# Nanobody mutations against a Nocardioides anti-sigma factor

Target, an anti-sigma factor from Nocardioides (possibly one domain of it): MTTLDDRSPAATTTAQVRMSVPADSAFVYVLRSTAASMAARLDFTLDDIEDLRIAVGEAAALLVASATPGADLECTFAVTPGEVNVTLSTPSDVPLAVVTDSFAWQVLTTLTTSCTSTHDAGFAVVNLQVNSILPPEPQGTVA

Starting nanobody (VHH): DVQLQASGGGSVQAGGSLRLSCVASQNVFGGRIPGWYRQVPGSQRERVALIVKGKPLYAGSVEGRFTISRDNAKNSIYLQMNNLKPEDSAVYYCRADPGGIYWGQGTQVTVSS

Computed backbone of the complex, before any changes:
């Protein structure tokens, strides 16, 4: 009886998906599609899902442009009720200002609830947070 | 069925001005990130100016020279282009995203030195 033993970590505070793709523009769509799928499990509006998908695409493209040749782009999607957090990272030698002075960064900071970038130890990292516009549901479903 | 019609392109001398218009058959410019893009043959379409959740954003190459605006009553967005340079020569496309992406057919801008 396998259904009774399903200990899905989809409980309560955080569920995570972690993935790696080549740091190449040809693979950014995979990250955008995953973001939309993760948000679709929550009480996000279609607009919120689209904002997240666009933001993930912008952040991924930004990191692809700054990645060292042959690098992978690591992405972690963390969801809690009403909130999606996305962390993207890749090996990179470019200064933080190259990331934060870009058009893509302006779009990111405008679309998201919070957007930060750090550069340390040879890695560029972007963190995004998108909160749902919808009022919180009173039920304990995955939101 | 959403149709976008871009117009206002043409030929102008460097330093001149043009105003692009994009008229939609429906009210679609209230969406997420309507805006203007441009494309030179052999290159990918690039962002020029967007309205992102009501805030205008510009590519660095056009900032201070171009102004995007929206008139929802006329189902239109505009791009005022001042102090034009030869590198601004391109086909300009408008885009709407009311829950799906719609593109205009484009209008040619040619800037002579």

The site was helical, with an acidic patch (Asp47, Glu50, Asp51) and a largely hydrophobic surface (Ile54, Phe103, Val107, Leu111). The nanobody's CDR1 met the acidic patch and Ile54, CDR2 lay against the stretch from Phe103 to Leu111, and framework Arg47 paired with target Glu58.

Every structure and binding outcome here was predicted by computation, not measured. Numbering is sequential along each chain. Each variant mutated the baseline, the best nanobody so far.

## Val52→Thr and Leu57→Phe

Computed binding went down with Val52→Thr and Leu57→Phe, both in CDR2. Thr52 kept valine's contacts with target Thr110 and Leu111, while Phe57 still met Phe103 and Gln106 but traded Val107 for Thr110. This variant alone could not apportion the loss.

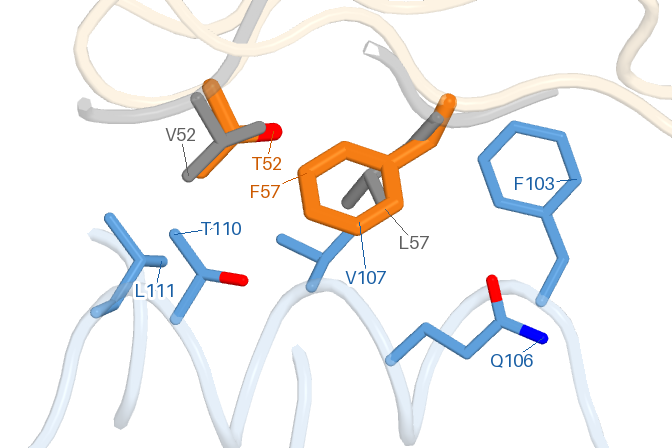
Val52→Thr and Leu57→Phe near target Phe103, Val107 and Leu111, with old side chains gray, new ones orange and target residues blue. Each close-up shows one of several predicted models, with close polar atoms joined by dashes; only those that persist from model to model count as bonds in the text.

## Leu57→Phe

Leu57→Phe alone sent computed binding sharply down. The ring again missed target Val107, and binder Lys55 again lost target Thr110. Branched leucine probably fitted this helix surface better than a flat, bulkier ring.

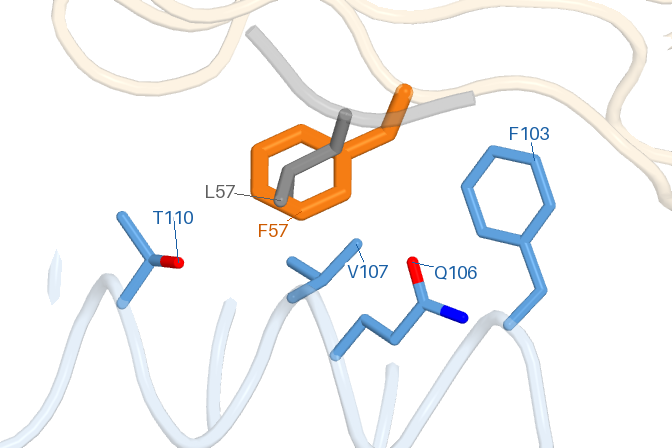
Leu57→Phe beside target Phe103, Gln106, Val107 and Thr110.

## Tyr58→Trp

Tyr58→Trp left computed binding about level. Either ring in this CDR2 position only grazed target Phe103 and Gln106, so the extra bulk apparently had little to engage. The baseline stayed.

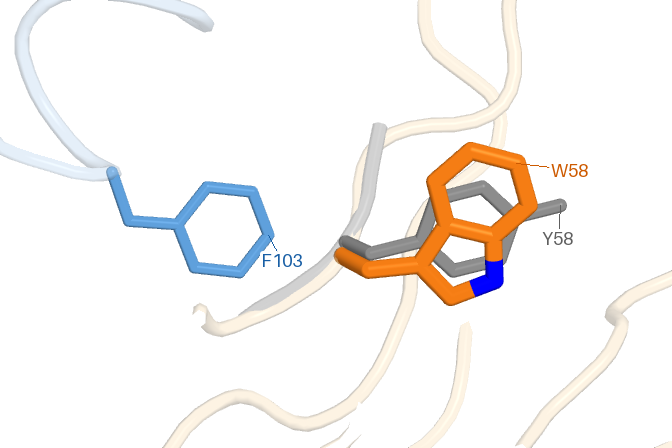
Tyr58→Trp near target Phe103.

## Ile33→Phe and Pro98→Arg

Computed binding went up with Ile33→Phe in CDR1 and Pro98→Arg in CDR3, and this pair became the baseline. Phe33 lay against target Ile54 and Leu111, as isoleucine had, and neither residue at 98 made a lasting contact. The backbone of binder Tyr58 gained a hydrogen bond to target Gln106. Neither mutation could be credited separately.

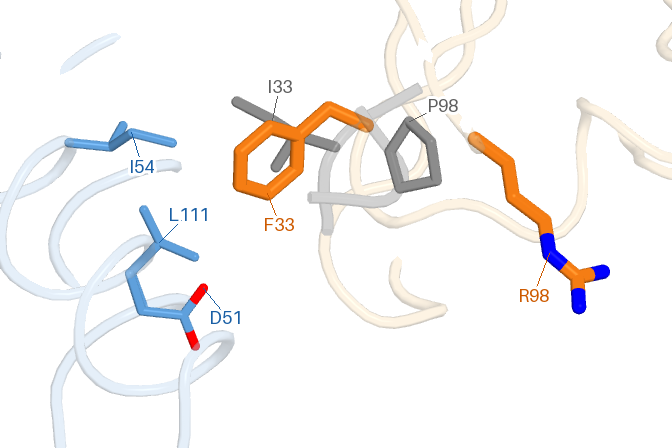
Ile33→Phe and Pro98→Arg with target Asp51, Ile54 and Leu111.

## Phe29→Leu and Leu57→Phe

Combining Phe29→Leu in CDR1 with Leu57→Phe brought computed binding far down. The complex could not be placed reliably, leaving no new contacts to interpret. Phe29 had been clear of the target, whereas Phe57 had already proved costly alone and was the likelier cause.

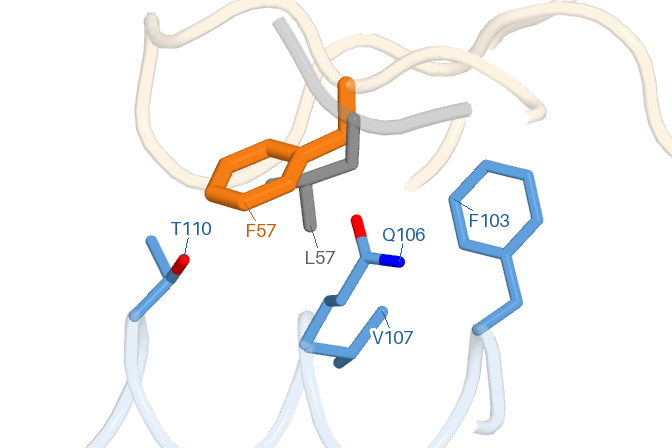
Leu57→Phe with target Phe103, Gln106, Val107 and Thr110.

## Arg32→Tyr and Leu50→Phe

With Arg32→Tyr in CDR1 and Leu50→Phe in CDR2, computed binding fell steeply. Tyr32 reached target Ile54 and Leu111 and hydrogen-bonded to Asp51, but gave up arginine's salt bridge to Asp51 and its bond to the Asp47 backbone. Phe50 met target Phe103, as leucine had. Losing a positive charge at the acidic patch plausibly hurt, though Phe50 may have contributed.

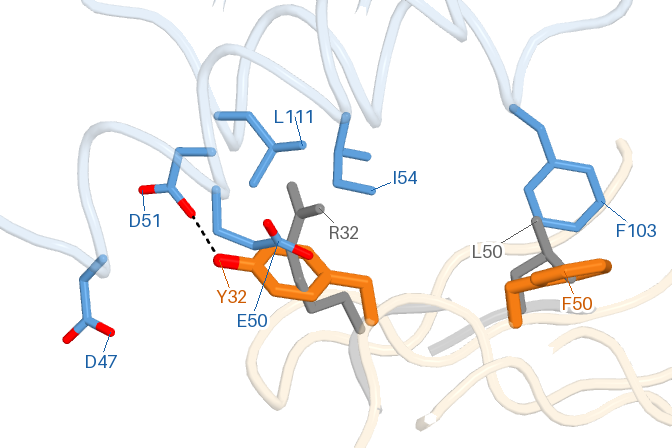
Arg32→Tyr and Leu50→Phe near target Asp47, Asp51 and Phe103, with the old binder laid onto the new pose.

## Lys53→Ser

Lys53→Ser in CDR2 lowered computed binding. In the baseline, the lysine formed a salt bridge with target Asp51 and rested against Leu111. Serine kept only a hydrogen bond to Asp51, suggesting that lysine's charge, its long aliphatic stem or both mattered.

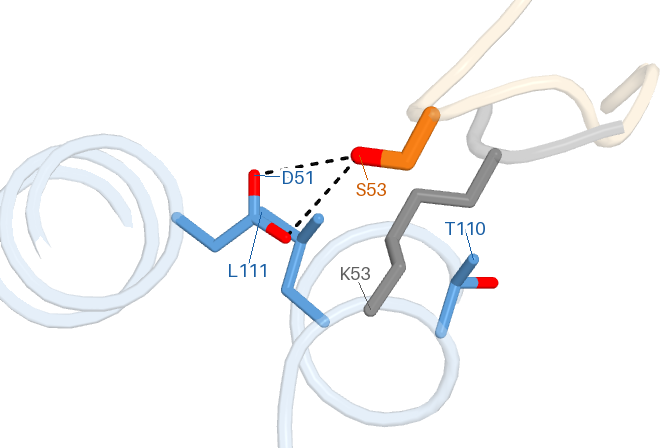
Lys53→Ser with target Asp51, Thr110 and Leu111.

## Arg32→Lys and Phe33→Trp

Computed binding went far down for Arg32→Lys with Phe33→Trp. Lys32 preserved the salt bridge to target Asp51 but lost the Asp47 backbone bond and the contact with Glu50. Trp33 added target Val107 to Ile54 and Leu111, while binder Val52 lost Leu111. Retaining the charge at 32 did not protect this pair.

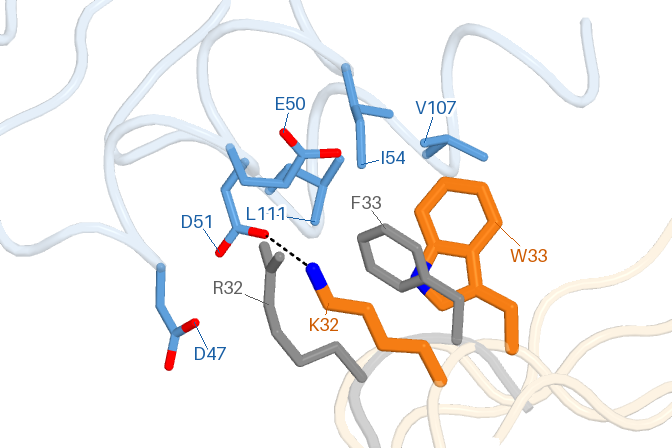
Arg32→Lys and Phe33→Trp among target Asp47, Glu50, Asp51, Ile54, Val107 and Leu111.

## Phe33→Trp

On its own, Phe33→Trp reduced computed binding. The indole kept target Ile54 but exchanged Leu111 for Val107, and binder Arg32 lost its contact with target Glu50, perhaps through crowding. The drop was smaller than with Lys32 present, implying that lysine had added a cost of its own.

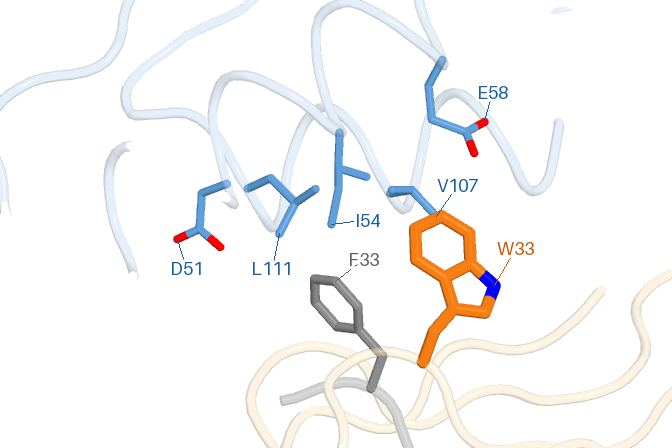
Phe33→Trp near target Ile54, Val107 and Leu111.

## Phe33→Ser

Phe33→Ser raised computed binding and was carried forward. Serine touched only target Ile54, and the pose shifted: binder Arg32 settled against target Asp51 and Ile54, and binder Arg47 reached target Ala104. The small side chain may have let the nanobody seat better, outweighing the loss of the Leu111 contact and of the bond from binder Tyr58 to target Gln106.

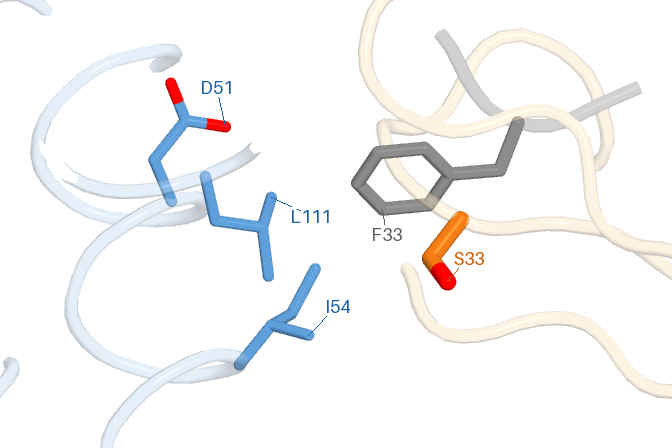
Phe33→Ser with target Asp51, Ile54 and Leu111.

## Arg32→Lys and Lys53→Tyr

Arg32→Lys together with Lys53→Tyr drove computed binding steeply down, and no dependable pose emerged. Both original residues had formed salt bridges with target Asp51, and Arg32 also with Asp47. Disturbing both probably undermined the hold on the acidic patch.

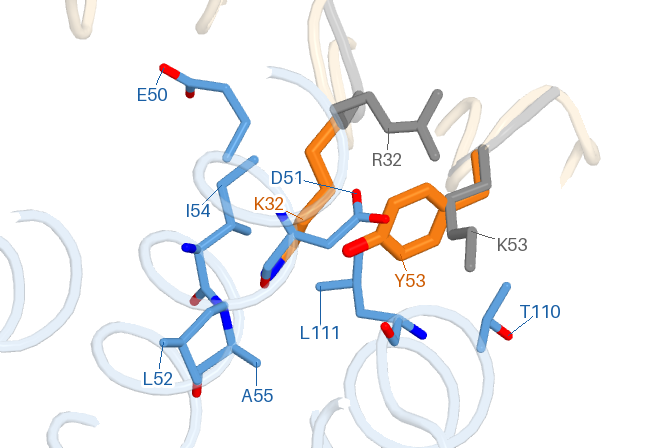
Arg32→Lys and Lys53→Tyr near target Glu50, Asp51 and Leu111, with the variant laid onto the earlier design's pose.

## Arg32→His

Computed binding declined with Arg32→His. Histidine touched target Asp47 and Glu50 and hydrogen-bonded to Asp51, but the salt bridges and the Ile54 contact disappeared. Shorter and mostly neutral, it seemed a poor substitute for a guanidinium group able to span neighboring carboxylates.

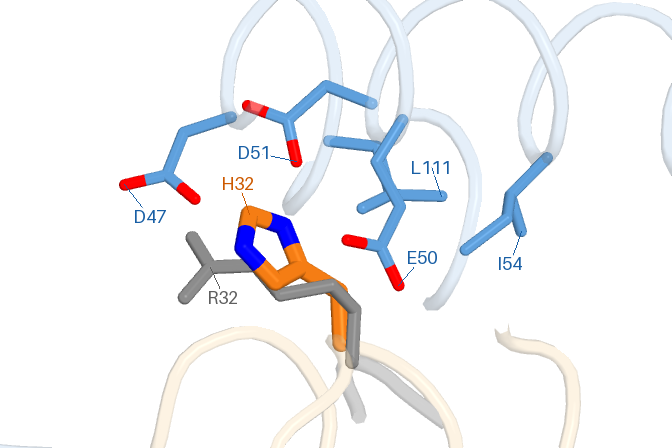
Arg32→His with target Asp47, Glu50, Asp51 and Ile54.

## Lys53→Asn and Asp97→Tyr

Lys53→Asn with Asp97→Tyr in CDR3 took computed binding far down and left the pose uncertain. Asp97, although near the like-charged target Glu50, had formed salt bridges with the target's Arg32 and Arg53. Removing it along with the lysine that paired with target Asp51 stripped out complementary charges, and either loss could have dominated.

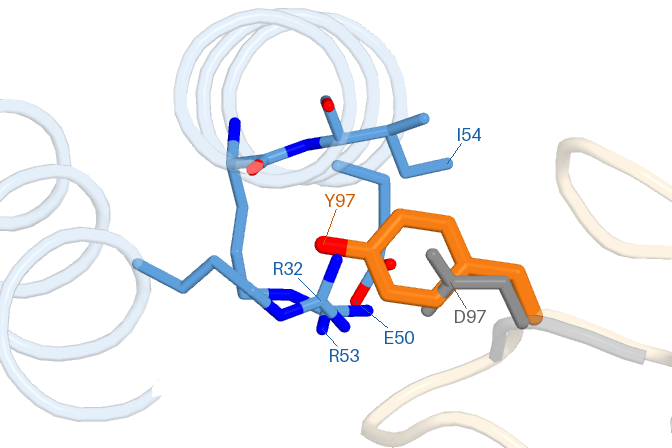
Asp97→Tyr near target Arg32, Glu50, Arg53 and Ile54, with the variant laid onto the earlier design's pose.

## Leu57→Pro and Arg98→Ile

A large fall in computed binding followed Leu57→Pro and Arg98→Ile. Pro57 kept leucine's target partners, Phe103, Gln106 and Val107, while Ile98 lost arginine's faint contact with target Glu50 and Arg53. Nearby, binder Val52 lost target Val107 and binder Ala59 lost target Phe103. Proline may have distorted CDR2, but it was not tested alone.

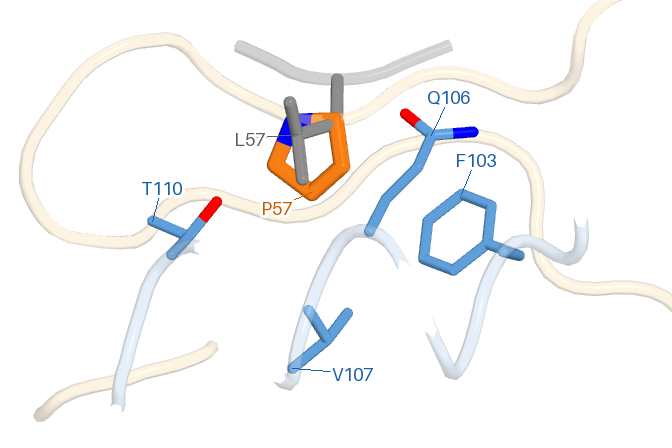
Leu57→Pro beside target Phe103, Gln106, Val107 and Thr110.

## Phe29→Leu and Pro34→Val

Phe29→Leu and Pro34→Val, both in CDR1, moved computed binding up and became the baseline. Neither position held a steady contact with the target before or after, and binder Arg32 lost target Ile54. The contacts did not explain the gain, though altered loop shape was a possibility.

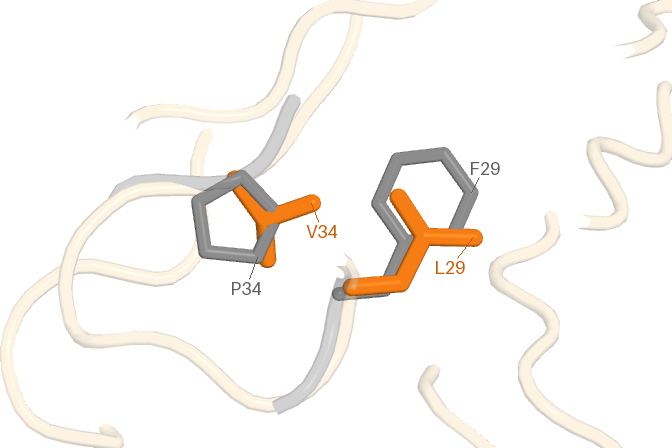
Phe29→Leu and Pro34→Val, with no target residue close enough to be drawn.

## Leu50→Phe and Lys53→Leu

Computed binding went down with Leu50→Phe and Lys53→Leu. Phe50 stayed on target Phe103, and Leu53 kept Thr110 and Leu111 but could not replace the salt bridge to Asp51. Binder Arg47 also lost target Ala104, and binder Lys55 lost target Thr110. The result fitted a need for charge at 53, although Phe50 remained a possible contributor.

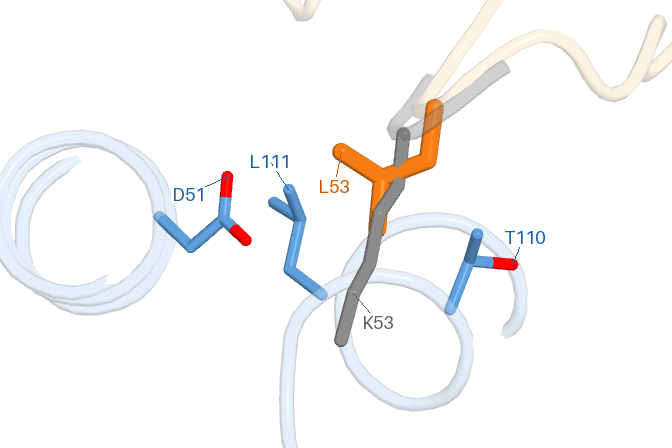
Lys53→Leu with target Asp51, Thr110 and Leu111.

## The resulting design

The best design carried Phe29→Leu, Ile33→Ser, Pro34→Val and Pro98→Arg. Its computed binding was far above that of the start, and its interface was predicted with confidence.

Final nanobody: DVQLQASGGGSVQAGGSLRLSCVASQNVLGGRSVGWYRQVPGSQRERVALIVKGKPLYAGSVEGRFTISRDNAKNSIYLQMNNLKPEDSAVYYCRADRGGIYWGQGTQVTVSS

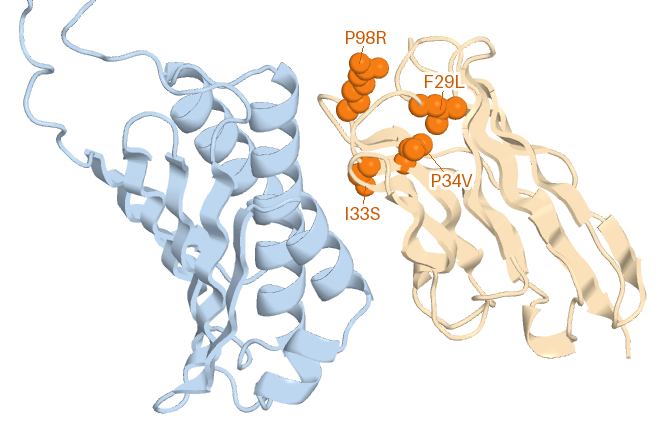
The whole final complex, with the target pale blue, the binder pale orange and side chains that differ from the start as orange spheres.

## What this target wants from a binder

The predictions favored long, positive side chains at the acidic patch: binder Arg32 for target Asp47 and Asp51, and binder Lys53 for Asp51, with its stem against Leu111. Every variant replacing either lost computed binding. Binder Asp97 paired with target Arg32 and Arg53, and binder Arg47 with target Glu58, though Asp97 was never mutated alone and Arg47 not at all.

On the hydrophobic surface, the favored designs kept aliphatic Leu50, Val52 and Leu57 against target Phe103, Val107 and Leu111, with the clearest evidence for Leu57. At binder position 33, beside target Ile54, serine did better than phenylalanine, and tryptophan did worse. Leu29, Val34 and Arg98 entered only in paired mutations, so their individual value remained unknown.

The predictions argued against phenylalanine at binder position 57, tryptophan at 33 and loss of charge at 32 or 53. Phe50 and Pro57 appeared only in losing pairs and warranted caution.